Client: How does a binder grip a site where small hydrophobic patches lie among charged side chains and exposed backbone? That is the problem on my target, a bacterial DUF1653 domain-containing protein.

The target sequence is: MTETEARALATHRHYKGGLYRVIGVARHSETEEAMIVYEHLWPHERGLWVRPAAMFNETLADGTPRFAPLDIPL

My starting nanobody is: QVQLVESGGGLVQAGGSLRLSCVVSGSIPGPYIMGWYRQAPGKQRELVAAIRSSGYIYYVDSVKGRFTISKDNAKKTVYLQMNSLKPEDTADYFCNLLAVGVIPREVWGQGTQVTVSS

Structure prediction before any mutation:
Amino acid sequence: MTETEARALATHRHYKGGLYRVIGVARHSETEEAMIVYEHLWPHERGLWVRPAAMFNETLADGTPRFAPLDIPL
Amino acid sequence: QVQLVESGGGLVQAGGSLRLSCVVSGSIPGPYIMGWYRQAPGKQRELVAAIRSSGYIYYVDSVKGRFTISKDNAKKTVYLQMNSLKPEDTADYFCNLLAVGVIPREVWGQGTQVTVSS
Repeated sequence: MTETEARALATHRHYKGGLYRVIGVARHSETEEAMIVYEHLWPHERGLWVRPAAMFNETLADGTPRFAPLDIPL
Repeated sequence: QVQLVESGGGLVQAGGSLRLSCVVSGSIPGPYIMGWYRQAPGKQRELVAAIRSSGYIYYVDSVKGRFTISKDNAKKTVYLQMNSLKPEDTADYFCNLLAVGVIPREVWGQGTQVTVSS
């Protein structure tokens, strides 16, 4: 997928610059932990991923979000 | 509770035009991304056009200059104007909405068939 297409579809930007699309929240069937369901759009190969919500929403030591929401005011 | 209802599909001869509509029912909390996707028999579903609540618009190369995506915020409707239709545009067309927020939610419409005859 091109960067231009990914910028149209992305919900988040990773702190290293990658573009991602969160498509939902699921529950882990055994632990009931909230899991973020998301796509890696760009760069490189697209992929569908899942990660615990706490890990997805974490901030780095300098306060930078690991995945910064797009289109949400500061 | 958000639902998408598509309309406007049908049979049209090559060179003709159709206008697809996608009406959003319910409230959309915060920013969103809406798009039109299509799926021809035996192919994967592909993006056709997208519009963000910010106004950013994207088209795939195969439809640039022929298709126009637009929105009417008062009617909560997104349109796809399809001009200069080709047989290769034949597909099921699906509306998609992704509400961007603390709890993102993706919604698909049921689809509307577009058939372009030569």

Consultant: It has to cover the greasy patches while replacing the water that polar groups give up. Every structure and outcome here is predicted, not measured. Numbering runs sequentially along each chain, not by an antibody scheme, and each trial is compared with the best design so far, the reference.

Client: Binder R52 hydrogen-bonds to the backbone of target R7, A8 and A10, touches A8 and forms a salt bridge with D71. What is the expected outcome of R52A?

Consultant: Binding is likely much impaired. No reliable binding arrangement emerges, presumably because alanine can neither reach that backbone nor pair with the acid.

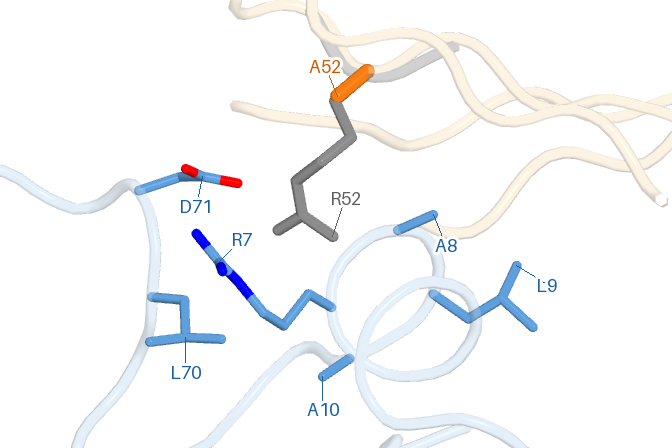
R52A overlaid on the reference pose near target R7, A8, A10 and D71, with the old side chain gray, the new one orange and target residues blue. Only one of the repeated predictions is pictured each time, with dashes for its possible hydrogen bonds; the text goes by what most predictions agree on, which may be fewer bonds.

Client: Binder Y58 lies against T4, E5 and A8 of the target helix. Would binding suffer with Y58T?

Consultant: Yes, predicted binding suffers badly, and the nanobody's placement becomes uncertain. A short, branched threonine probably cannot cover the helix as a ring does.

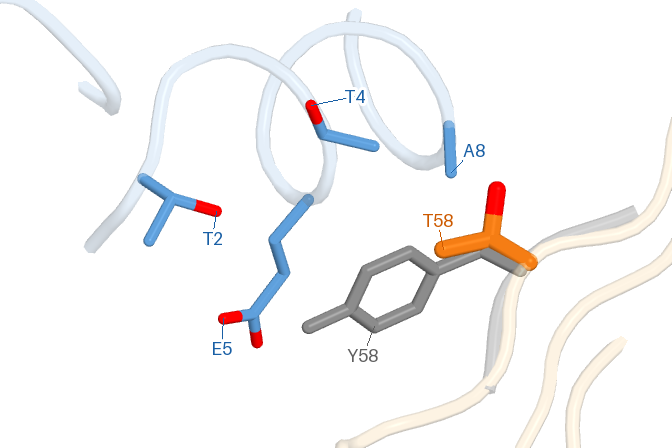
Y58T overlaid on the reference pose beside target T4, E5 and A8.

Client: Tell me what Y58N, at that same helix contact, does to affinity.

Consultant: It sharply lowers predicted affinity, again without a convincing complex. Hydrogen-bonding ability alone seems no substitute for tyrosine's broad face.

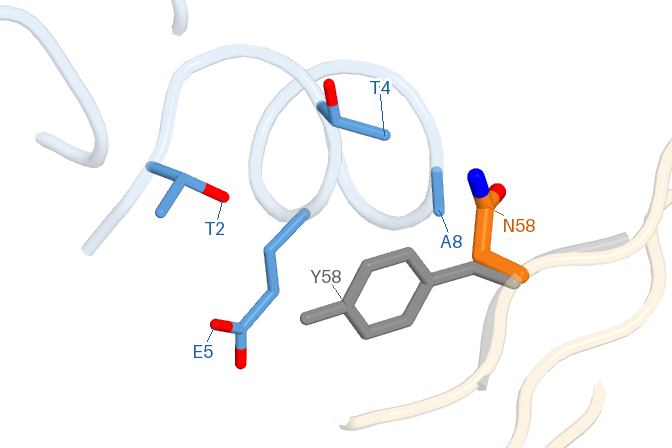
Y58N overlaid on the reference pose beside target T4, E5 and A8.

Client: Binder V102, in CDR3, has no lasting contact with the target. How should V102K compare with the reference?

Consultant: Binding is likely improved, and this becomes the reference. The lysine finds no steady partner either, so its contacts don't explain the gain.

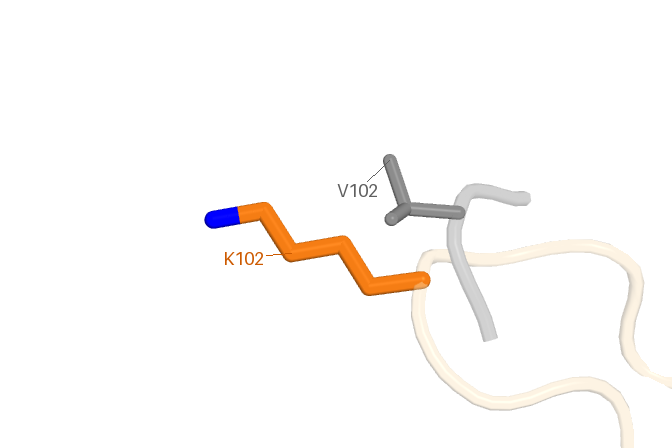
V102K, with no target residue close enough to draw.

Client: If Y58K replaced the binder's ring over target T4, E5 and A8, would binding suffer?

Consultant: Yes, a large loss is expected, with no dependable pose. Lysine could in principle pair with target E5, but that apparently cannot make up for the ring.

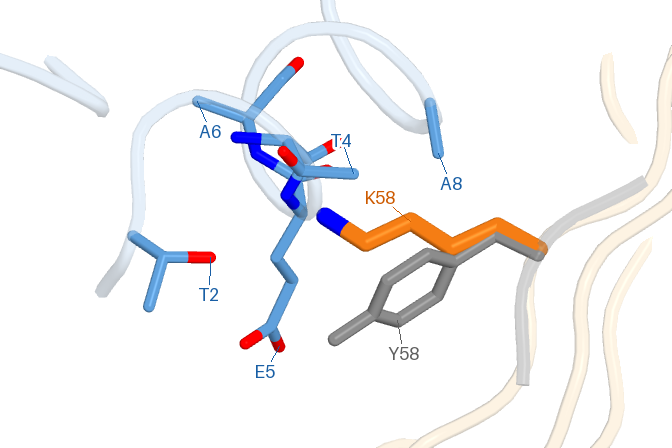
Y58K overlaid on the reference pose beside target T4, E5 and A8.

Client: Binder P104 rests on the target strand at V22, G24 and V25. What does P104F do to affinity?

Consultant: It lowers predicted affinity. Phenylalanine touches target V22, I23 and G24 but gives up V25, and binder L98 loses target V22. Compact, rigid proline may seat CDR3 better along this strand.

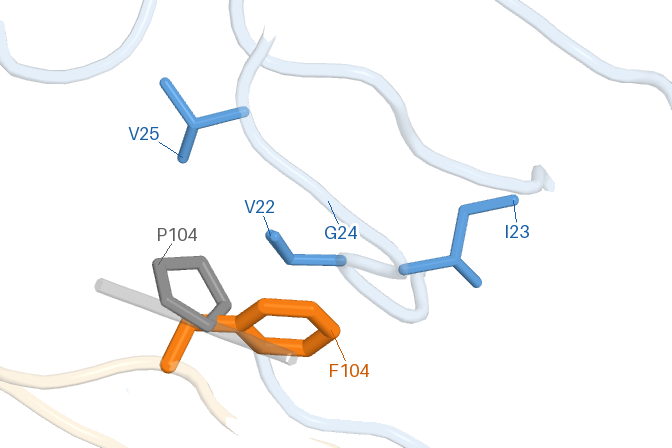
P104F beside target V22, I23, G24 and V25.

Client: Binder L98 nestles against target R21, V22 and I23. What is expected of L98T?

Consultant: Binding is likely far weaker than the reference's, and no trustworthy pose remains. Threonine is probably too short and polar to cover this part of the strand.

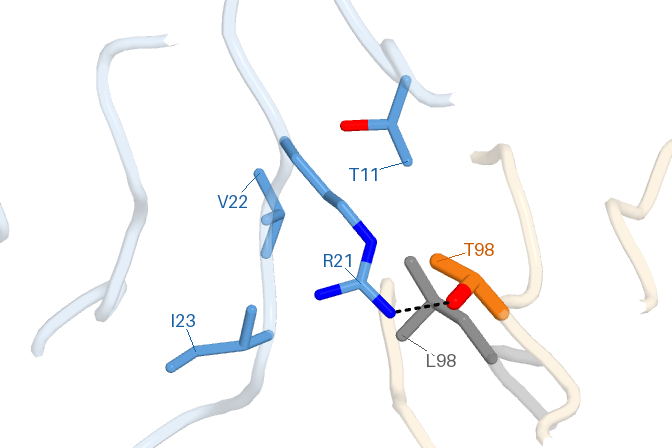
L98T beside target T11, R21, V22 and I23.

Client: Back at the binder's contact with target T4, E5 and A8, would Y58R hurt binding?

Consultant: Yes, severely, according to the prediction, which settles on no clear complex. Arginine has a flat, charged tip, but its flexible stem seems a poor replacement for an aromatic ring against this helix.

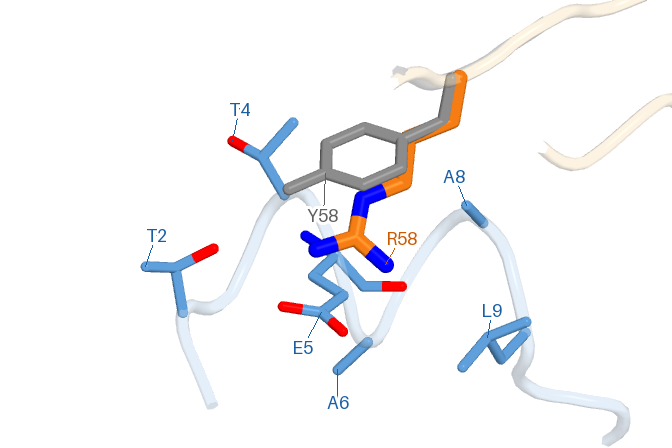
Y58R overlaid on the reference pose beside target T4, E5, A8 and L9.

Client: Binder I33 touches target L9, binder V100 touches target T11, and binder P104 lies on the strand. What do I33L, V100I and P104L together do to affinity?

Consultant: They greatly lower computed affinity and leave the docking uncertain. All stay hydrophobic, so shape or loop rigidity may be the issue, but no single edit can be blamed.

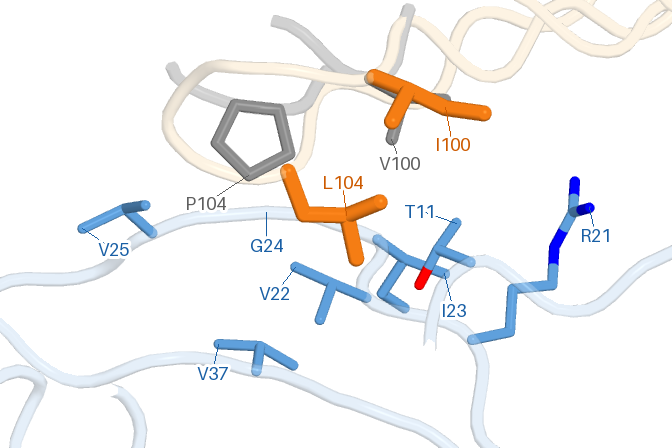
P104L and V100I overlaid on the reference pose near target T11 and R21 through V25.

Client: Binder Y56, in CDR2, leans on target A8. What is the outlook for Y56T?

Consultant: Binding is likely much impaired. Threonine still touches A8, but the nanobody shifts, separating binder I33, L47 and Y58 from target L9, E5 and T4, respectively. Binder Y37 gains a hydrogen bond to target R21 and binder Y58 reaches target L9, while binder D61 comes close to target E5, a like charge. The larger ring may help hold the binder's orientation.

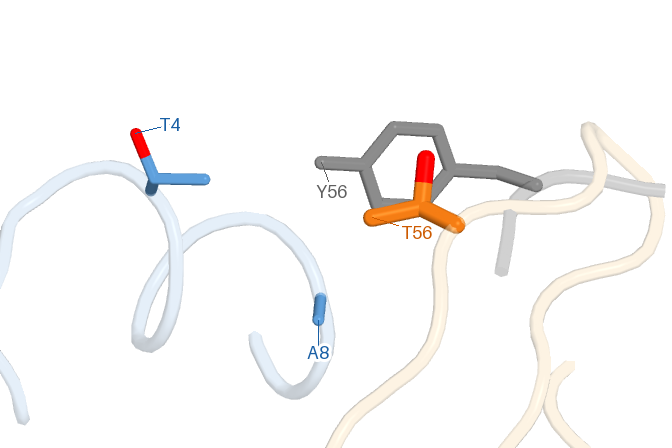
Y56T beside target T4 and A8.

Client: Binder E106 forms a salt bridge with target R21 and meets I23 through packing and a backbone hydrogen bond. Would binding suffer with E106Q, plus Y56F over target A8 and L98R over the strand?

Consultant: Yes, modelled binding suffers heavily, with no credible pose. Removing an acid and adding a positive charge near target R21 could be repulsive, though the three edits aren't separated.

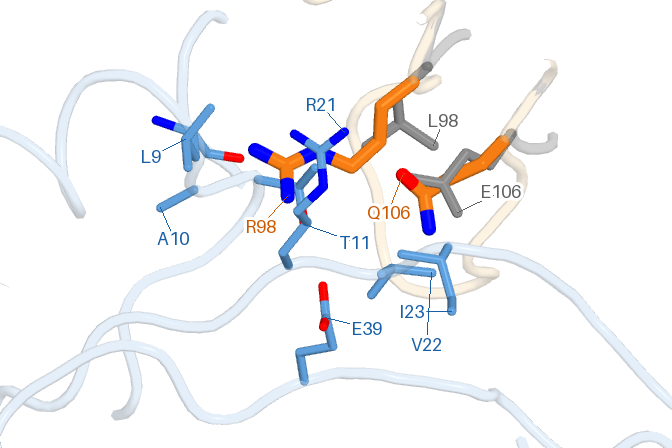
L98R and E106Q overlaid on the reference pose near target T11, R21, V22 and I23.

Client: Binder A50, in CDR2, only grazes target L9. Tell me what A50V does to affinity.

Consultant: It raises predicted affinity and joins V102K in the reference. Valine sits against target A8 and L9, plausibly filling spare room beside the helix. Binder I33 trades target L9 for L74, and binder R52 gains target L74 and a hydrogen bond to the P73 backbone. On the strand side, binder L98 loses target V22, and binder E106 loses its backbone bond to target I23.

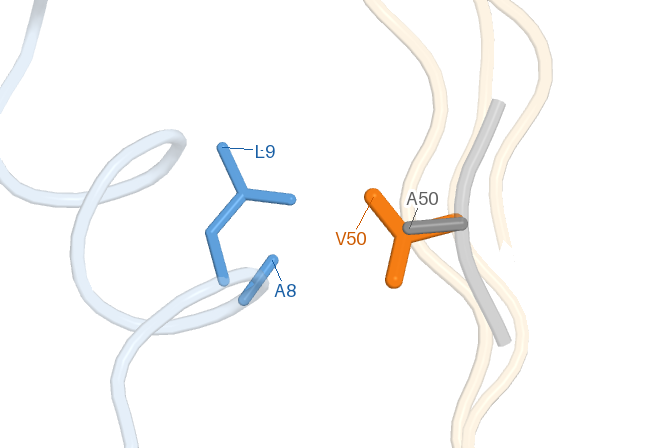
A50V beside target A8 and L9.

Client: Binder V100 now touches target T11 and L74, binder P104 spans target V22 through V25, and binder Y58 still covers the helix. How should Y58T, V100F and P104L fare together?

Consultant: Binding is likely far below the reference, with no well-defined complex. Y58T was damaging alone and may be enough to explain this, so little can be said of the other two.

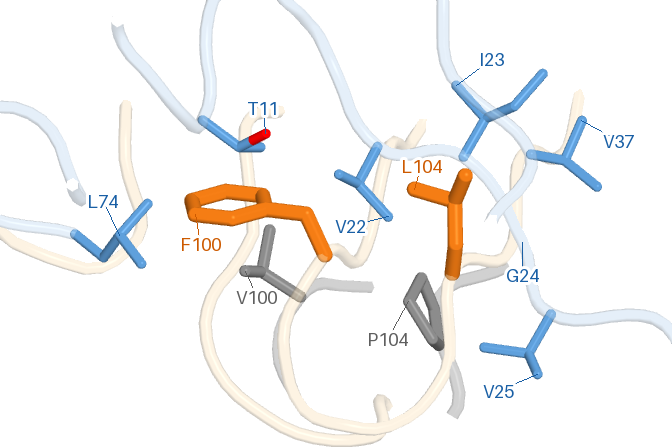
P104L and V100F overlaid on the reference pose near target T11, V22 through V25 and L74.

Client: Binder R52 now bonds to the backbone of target R7, A8, A10 and P73, and lies against I72 and L74. Would R52F cost binding?

Consultant: Yes, the predicted cost is large, and the binder has no assured position. Phenylalanine offers bulk but cannot donate side-chain hydrogen bonds, which suggests that filling the space is not enough.

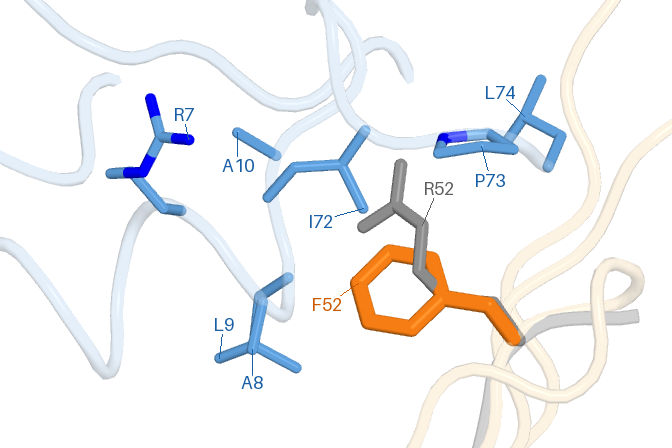
R52F overlaid on the reference pose near target R7, A8, A10 and I72 through L74.

Client: Binder P31 touches target L74, binder S54 packs and hydrogen-bonds with target P73 and L74, and binder Y58 covers the helix. What do P31K, S54N and Y58F do to affinity?

Consultant: They raise expected affinity, and all three enter the reference. Binder K31 forms a salt bridge with target D71, binder N54 bonds to the backbone of target I72, and binder F58 keeps target T4, E5 and A8. Binder I33 and R52 let go of target L74, and R52 also loses target P73. The new polar contacts may help, and the tyrosine hydroxyl looks dispensable, but the credit belongs to the set.

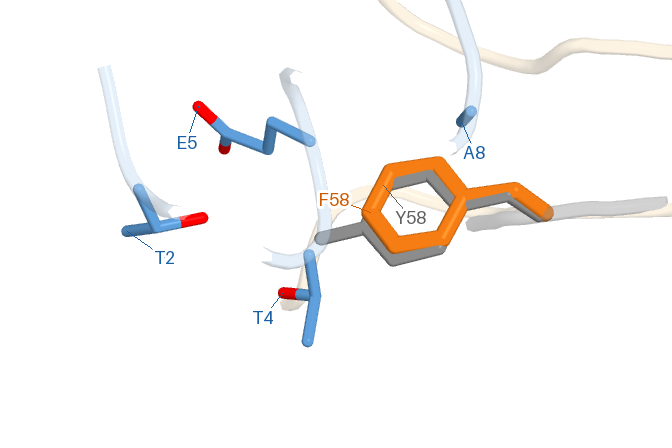
Y58F beside target T4, E5 and A8.

Client: Binder K31 pairs with target D71, binder V50 meets target A8 and L9, and binder V100 just brushes target T11. What is expected of K31Y, V50F and V100N?

Consultant: Binding is likely much impaired, and no firm pose emerges. Tyrosine cannot keep the salt bridge and phenylalanine may crowd the helix, but their effects cannot be separated from that of V100N.

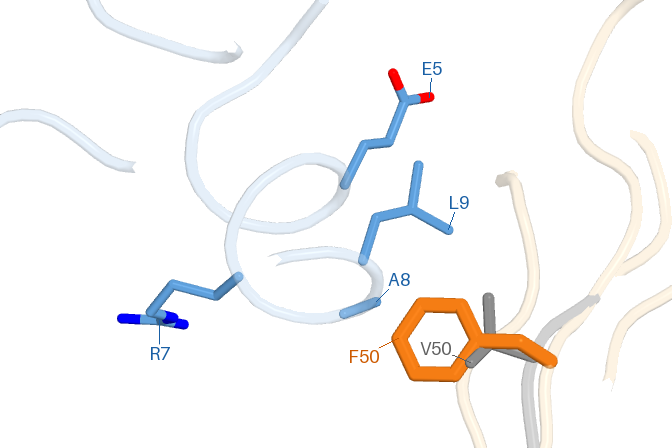
V50F overlaid on the reference pose near target E5, R7, A8 and L9.

Client: Binder R52 retains its bonds to the backbone of target R7, A8 and A10, and touches I72. Would binding suffer with R52E?

Consultant: Yes, a steep drop is predicted, with the complex left unresolved. Backbone carbonyls at the end of a helix favor donors and positive charge, so glutamate is probably repelled.

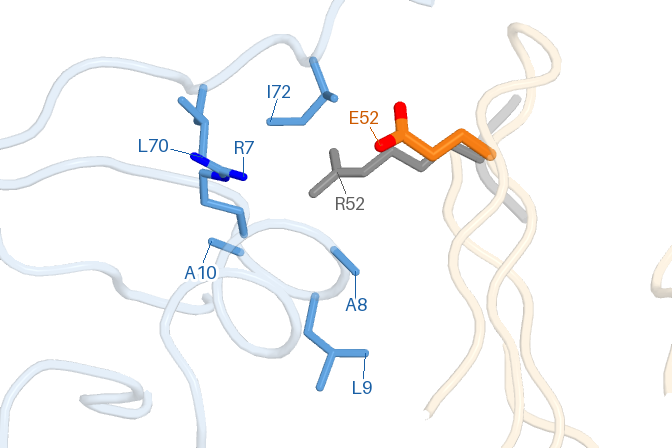
R52E overlaid on the reference pose near target R7, A8, A10 and I72.

Client: Binder K31 holds target D71, while binder V50 and F58 cover the helix. Tell me what K31F, V50A and F58Y do to affinity.

Consultant: They lower computed affinity substantially. Binder F31 only skims target L70, with no salt bridge, binder A50 hardly reaches target L9, and binder Y58 keeps the ring's helix contacts. Binder I33 regains target L9, while binder Y56 loses target I72. Losing the charge pair and undoing the helpful valine are plausible causes, though neither is isolated here.

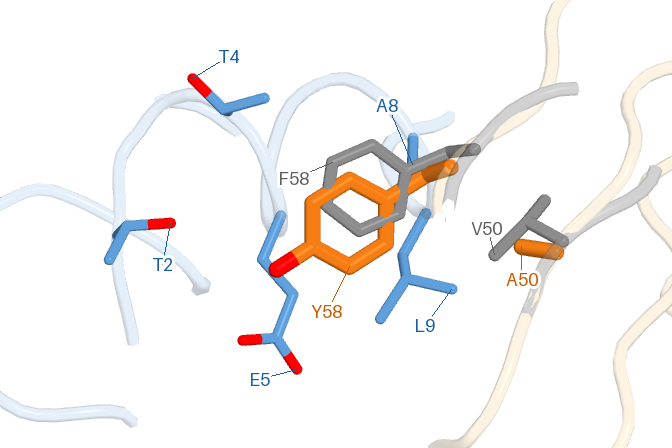
F58Y and V50A beside target T4, E5, A8 and L9.

Client: Which design comes out best overall?

Consultant: The one carrying P31K, A50V, S54N, Y58F and V102K. It is predicted to bind far better than the start, with a confidently modelled interface.

Its sequence is: QVQLVESGGGLVQAGGSLRLSCVVSGSIPGKYIMGWYRQAPGKQRELVAVIRSNGYIFYVDSVKGRFTISKDNAKKTVYLQMNSLKPEDTADYFCNLLAVGKIPREVWGQGTQVTVSS

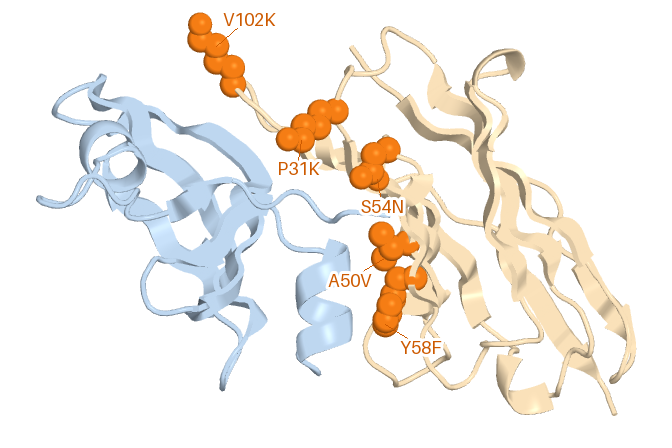
The whole final complex, with the target pale blue, the binder pale orange and side chains that differ from the start as orange spheres.

Client: So what does this target want from a binder?

Consultant: At the target helix, the predictions favor binder R52 for bonding to the backbone, an aromatic ring at 58, tyrosine over threonine at 56, and a modest hydrophobe, valine, at 50. Along the strand, they favor binder L98 and P104, with binder N96 and E106 as polar partners for target R21, although neither partner is tested alone. At the target's terminal loop, binder K31 and N54 are favored as part of a combined change. Binder K102 is favored without an evident contact.

The predictions argue against removing the hydrogen-bond donors at binder position 52, putting small polar or positively charged residues at 58, shrinking 56 or 98 to threonine, or placing phenylalanine at 104. More tentatively, they discourage a bulky ring at 50 and added positive charge facing target R21.